# Shaping a minibinder against a DUF985 protein

A phenylalanine on a helix near the end of the chain marks this site on the target, a DUF985 domain-containing protein. The binder is a helical miniprotein of 63 residues. All structures and outcomes are computed, not measured: each verdict reflects how a structure prediction model rates that variant's interface.

Target sequence: MTALPGWAADLGMSPHPEGGWYAETWRSDLTIPQDALSDGYAGPRSAGTAILFLLMPGQESAWHTVRSAEMWLYHRGSPLLLEVGAEMIDTTTHLLGADIVAGQRPQVLVPPGHWQRARPRDDEPTLVSCVVVPGFDFTDFTMHT

Starting binder: MTKAELKAAAEYIYNYFEEQGFEEGAKYAGQLIEVIEKSDDLEMIAKKLANHQAYLEDWKAKQ

Predicted starting complex, target first:
């Protein structure tokens, strides 16, 4: 388990079972009832959730899907390699980061139900936010096994 | 560690969360068990197991 960098100590982060560190920073008090959600949701959902997510060099967010849309937002550190696709083949690789001229983008949207995986490009940690709309519930999460 | 030892460690995490009624934790540990059953990459398995062990210890500290 790679230790948190000192600058992250005050963020209240917890280890995630798939790697990295996370802290939920927002869960909307507005609830969307199940009958207003598309098919496949097992119950009502918060209107949206956000986490801070930290990946250390050598860690990854492994292949997974989320039923809701997920926006990745770059904050600091290494650019992040983010692969996205309807399947785990023929994917698009996005470079999440601040250097627009170099082709990096500070936000990347993962469409509902699309496969995604991510890892730092460089030997430095990456800090991002992940916003999920409708809000995250573990029953909407599917890991590739 | 052997593959059998790694699997036993993952099963411990699964059973612990099941006994506590923590459905989310049990789901994640169950997925790890499936990965272990499908792979001989012991280095990858050990890394994932270490992450799940840290997750369990953090959860326990918050109870």
């Amino acid at each position: 388990m790679t230790a948190l960098p000192g600058w992250a100590a005050d963020l209240g982060m917890s280890p995630h079972p798939e790697g990295g560190w996370y802290a939920e920073t927002w869960r909307s008090d507005l609830t969307i009832p199940q009958d207003a959600l598309s098919d496949g949701y097992a119950g009502p959902r918060s209107a949206g959730t956000a986490i801070l997510f930290l990946l250390m060099p050598g860690q990854e967010s492994a292949w997974h899907t989320v039923r809701s849309a997920e926006m990745w937002l770059y904050h600091r550190g290494s650019p992040l390699l983010l692969e996205v696709g309807a399947e785990m083949i023929d994917t698009t690789t996005h470079l999440l980061g601040a250097d627009i001229v170099a082709g990096q983008r500070p936000q990347v949207l993962v469409p509902p139900g699309h496969w995604q995986r991510a890892r730092p490009r460089d030997d430095e940690p990456t800090l991002v936010s992940c916003v999920v709309v409708p809000g995250f519930d573990f029953t909407d999460f599917t890991m590739h096994t | 560690m052997t593959k059998a030892e790694l699997k036993a460690a993952a099963e411990y995490i699964y059973n612990y969360f099941e006994e506590q009624g923590f459905e989310e934790g049990a789901k994640y540990a169950g997925q790890l068990i499936e990965v272990i059953e499908k792979s001989d990459d012991l280095e990858m398995i050990a890394k994932k197991l270490a992450n799940h062990q840290a997750y369990l210890e953090d959860w326990k500290a918050k109870q």

The binder's helix 2 runs from that phenylalanine, target F138, along F141 and M143 to T145. Its helix 3 lies over target S14 to E18. Each round is compared with the incumbent, the best design so far.

## Y28K

Problem: What happens when a tyrosine in helix 2 becomes lysine?

Solution: By the model, the variant is far less likely to bind, and it has no reliable placement. Binder Y28 rests on target P17 and F141, nonpolar rings that probably make poor company for a charge.

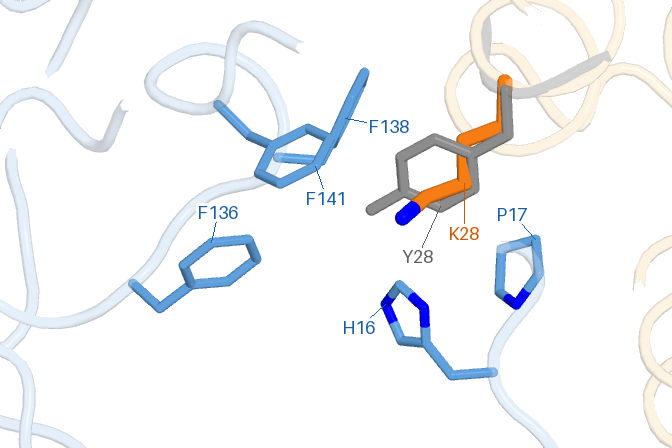
Y28K overlaid on the incumbent's pose near target P17 and F141, with the old side chain gray, the new one orange and target residues blue. Here and below, any dashes link polar atoms that lie close in one sampled model; the text follows the consensus of the predictions, so the two can differ.

## Y28M

Problem: How does uncharged methionine fare in the same place?

Solution: It is less likely to bind, by the model. M28 keeps target P17 and F141 and adds F138, but binder K27 loses its hydrogen bonds to the F138 and F141 backbone. A flexible chain may support the neighboring contacts less well than a rigid ring.

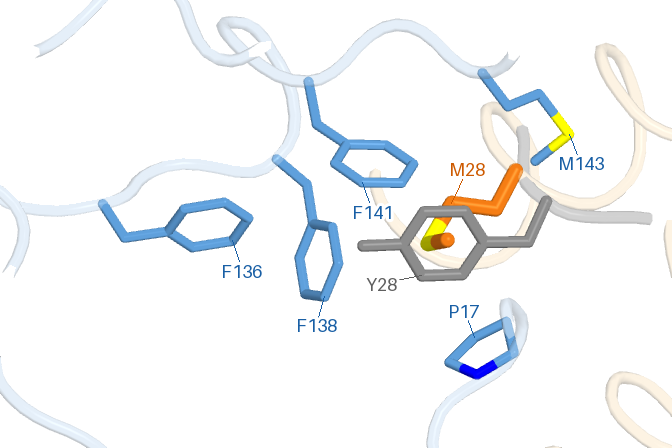
Y28M with target P17, F138 and F141.

## K62F

Problem: What does phenylalanine do at the end of helix 3?

Solution: The model finds binding much less likely and settles on no dependable pose. Binder K62 hydrogen-bonds to target S14, which a phenylalanine side chain cannot do, though that alone hardly explains so large a drop.

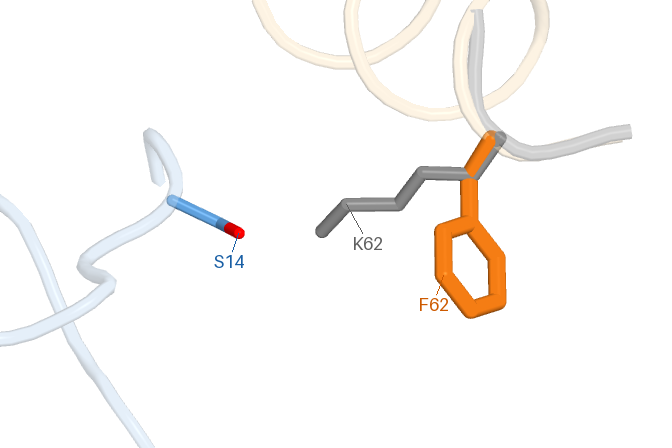
K62F overlaid on the incumbent's pose beside target S14.

## E24D

Problem: What follows from shortening an acidic side chain by one carbon?

Solution: Predicted binding becomes far less likely. Binder E24 leans on target F138, whereas D24 only grazes it. Binder Y28 gains contact with F138, but E23 loses it and K27 gives up its backbone hydrogen bonds. Glutamate's extra length may help seat this end of helix 2.

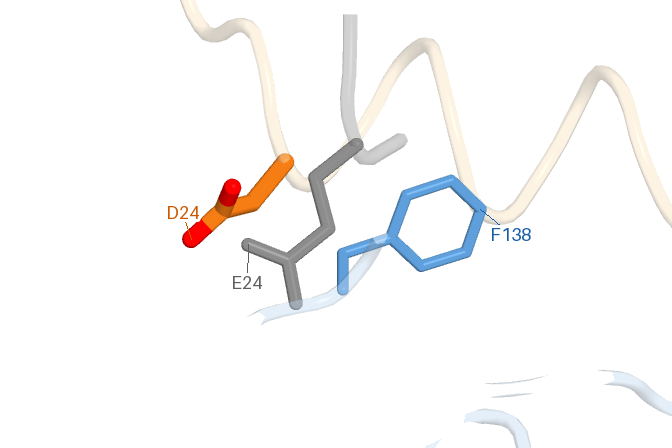
E24D beside target F138.

## E23K/Q31L/E34F/V35P

Problem: How do these swaps along helix 2 work together?

Solution: They leave the design less likely to bind, by the model. Binder K23 still meets target F138, and L31 lies against F141 and M143. However, binder positions 34 and 38 lose their hydrogen bonds to target T145, P35 loses touch, and the salt bridge from binder K48 to target E18 disappears. Proline may distort the helix, but no swap is tested alone.

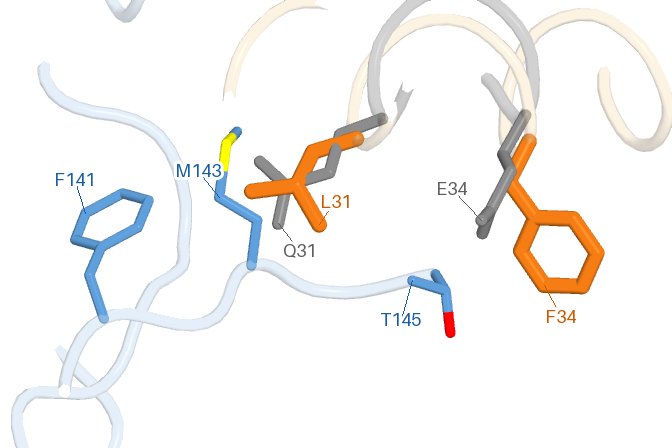
Q31L and E34F with target F141, M143 and T145.

## Y28I

Problem: What about a branched hydrocarbon at position 28?

Solution: The model rates binding less likely. I28 touches target P17 and F138 but lets go of F141. Backbone hydrogen bonds form at binder Q31 while those of K27 vanish. As with methionine, being hydrophobic seems insufficient to replace tyrosine's broad ring.

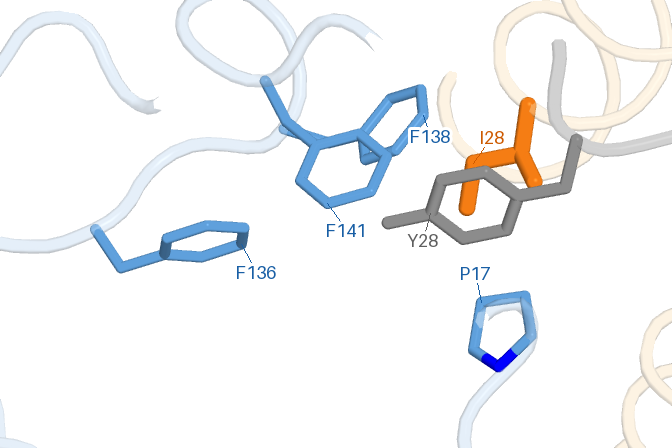
Y28I among target P17, F138 and F141.

## E24R/Y28E/E34S/Y55F

Problem: What comes of rearranging charges on helix 2 while trimming a hydroxyl from helix 3?

Solution: Binding is much less likely, by the model, which cannot place the binder with confidence. Putting glutamate where binder Y28 meets target P17 and F141 is a plausible cause, given the lysine result, but the other swaps may contribute.

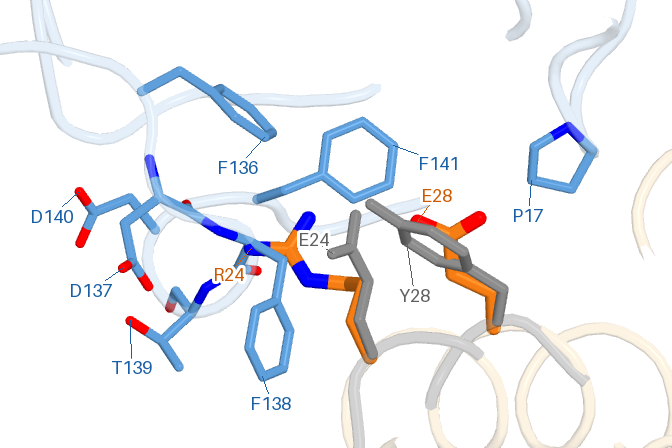
Y28E and E24R overlaid on the incumbent's pose near target P17, F138 and F141.

## N51S

Problem: How does a smaller polar residue do in the middle of helix 3?

Solution: This variant is less likely to bind, by the model. Binder N51 sits against target P17, while S51 merely brushes H16 and P17. Serine is probably too short to cover this loop.

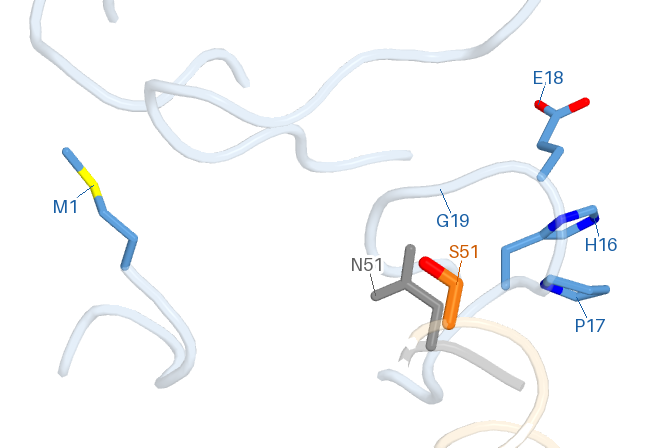
N51S beside target H16 and P17.

## E23D/Q31V/A54N/K62Q

Problem: What do these swaps, spread over both helices, add up to?

Solution: The modelled chance of binding falls, and the binder adopts a different pose. Binder V31 now meets target F138, N54 moves to T145 from the P15 contact of A54, D23 skims M1, and Q62 has no steady partner. With the whole interface rearranged, no single swap can be blamed.

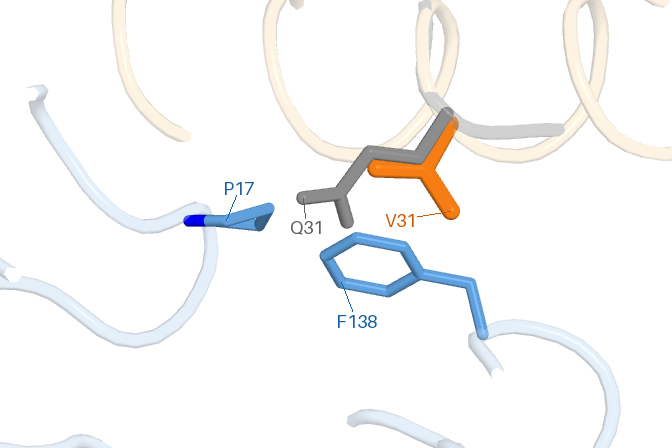
Q31V near target P17 and F138, with the old binder laid onto the new pose.

## K27F

Problem: What happens when a lysine in helix 2 becomes aromatic?

Solution: The design is more likely to bind, by the model, and becomes the incumbent. Binder F27 gives up lysine's backbone hydrogen bonds and settles against target F138 and T139. Binder Y28 also reaches F138, and Q31 now bonds to the backbone of F141 and M143. Aromatic cover for F138, with glutamine supplying the hydrogen bonds, apparently outweighs some lost contact at T145.

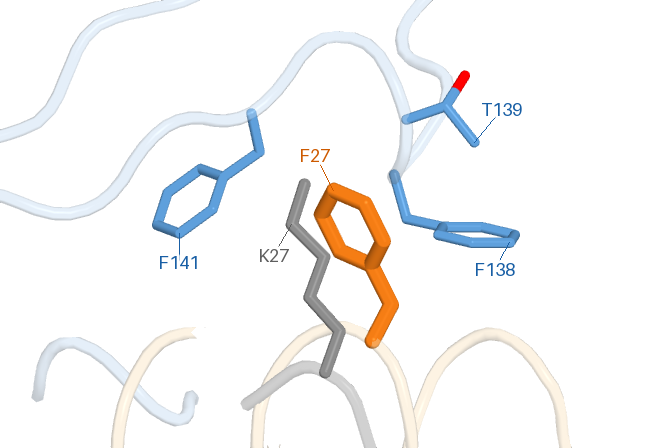
K27F with target F138, T139 and F141.

## Q31L/V35N/K48R/D58T

Problem: With F27 in place, how does this set of swaps fare?

Solution: The model judges binding more likely, so the whole set is carried forward. Binder L31 trades backbone hydrogen bonds for packing on target F141 and T142, while N35 bonds to the M143 backbone and touches H144 and T145. Binder R48 pairs with target E60 instead of E18 and rests on A62. Binder T58 keeps target P15 but loses S14, and N51 gains a bond to the P17 backbone. The credit belongs to the group.

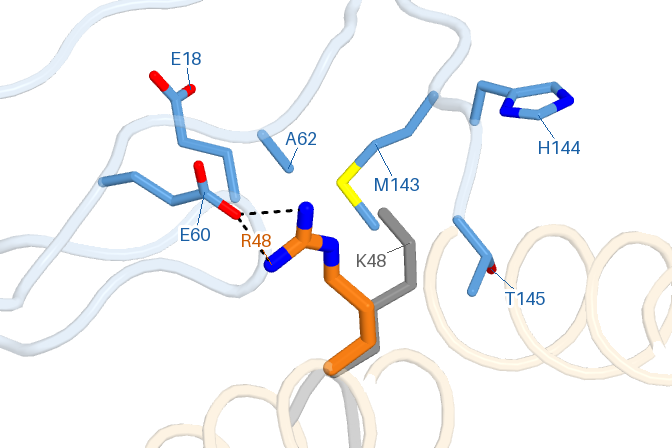
K48R with target E18, E60 and A62.

## L31Q

Problem: What if position 31 alone returns to glutamine?

Solution: Binding becomes more likely, by the model, giving a new incumbent. Binder Q31 again hydrogen-bonds to the backbone of target F141 and M143. Exposed strand backbone suits an amide, whereas leucine can only pack there. The previous gain therefore probably came despite Q31L.

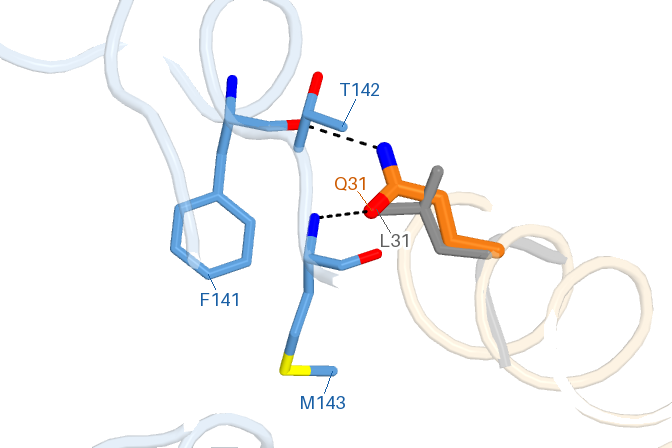
L31Q beside target F141, T142 and M143.

## E24F/Y28V/N51Q/Y55K

Problem: What results from replacing both interface tyrosines along with their neighbors?

Solution: The variant is far less likely to bind, by the model, and no trustworthy pose emerges. Binder Y28, N51 and Y55 all touch target P17, and E24 touches F138. Disturbing both patches at once may explain the drop, though the individual costs are unknown.

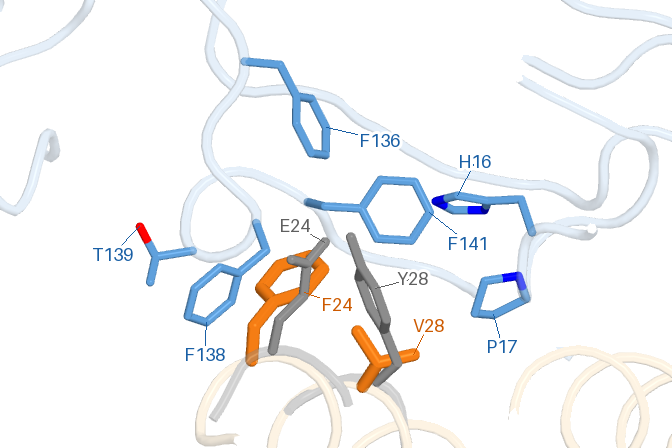
Y28V and E24F overlaid on the incumbent's pose near target P17, F138 and F141.

## E23K/F27L/L32R/Y55W

Problem: How do new positive charges combine with resized hydrophobic residues?

Solution: The model makes binding much less likely. Binder R32 gains a salt bridge to target E18, and W55 touches P17 and F138 and bonds to Y22. Yet binder positions 23, 24 and 27 all leave F138, and E24 ends up near the like charge of target D137. The new contacts seem unable to repay those losses.

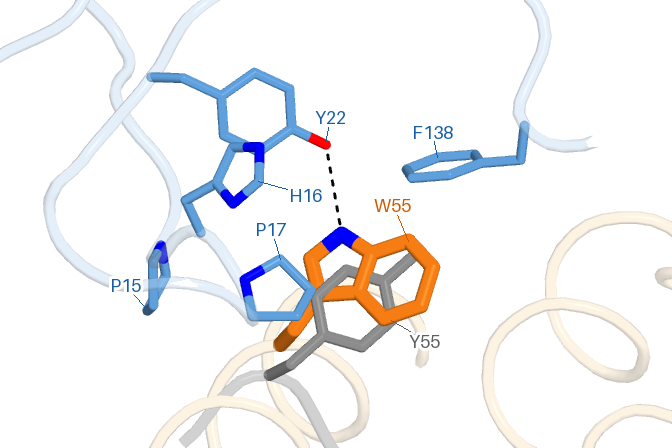
Y55W among target P17, Y22 and F138.

## M44F

Problem: What does a ring do in place of a methionine in helix 3?

Solution: It lowers the modelled likelihood of binding. Binder M44 and F44 both lie against target T145, so the contacts do not explain the difference.

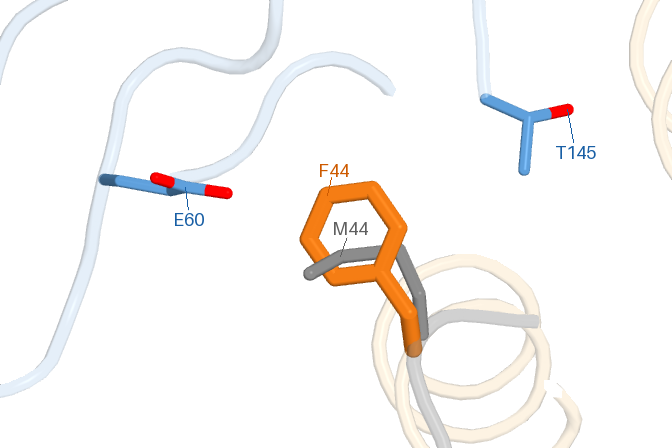
M44F near target E60 and T145.

## E24D/Q31N/R48Y/Y55F

Problem: What happens when several side chains shrink and an arginine becomes tyrosine?

Solution: By the model, binding is far less likely. Binder D24 and F55 keep their target partners, but the shorter N31 bonds only to M143. Binder Y48 packs on target A62, M143 and T145 without the E60 salt bridge, and N51 loses its bond to P17. These polar losses may matter together, and E24D was already costly alone.

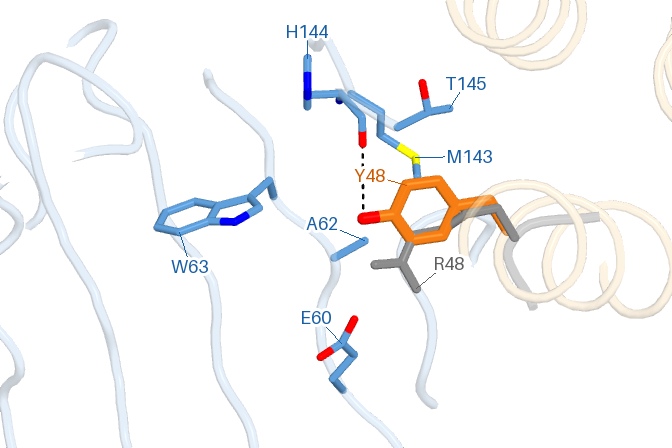
R48Y with target E60, A62, M143 and T145.

## What this target wants

The best design is the incumbent from the L31Q round, carrying K27F/V35N/K48R/D58T. By the model, it is far more likely to bind than the start, and its predicted interface is confident.

Final binder: MTKAELKAAAEYIYNYFEEQGFEEGAFYAGQLIENIEKSDDLEMIAKRLANHQAYLETWKAKQ

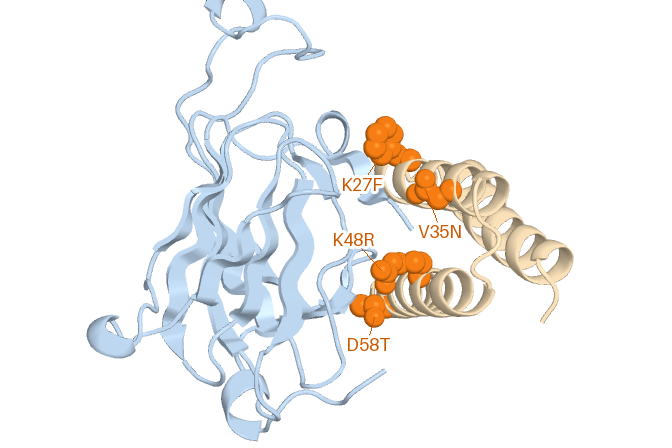
The whole final complex, with the target pale blue, the binder pale orange and side chains that differ from the start as orange spheres.

The predictions favor aromatic cover for the target's rings: binder F27 on F138, and Y28 across P17, F138 and F141, with full-length E24 alongside. For the backbone of target F141 and M143, they favor glutamine at binder position 31. On helix 3, they favor N51 against target P17 and K62 within reach of S14.

Binder N35 at the target strand, R48 opposite E60 and T58 on P15 are supported only as a group. Binder Y55 also covers target P17, but it is never swapped alone.

The predictions argue against charged or aliphatic replacements for Y28, shorter side chains at 24 and 51, leucine at 31, and phenylalanine at 44 or 62. Added rings are favored selectively here, with the clear gain coming beside target F138.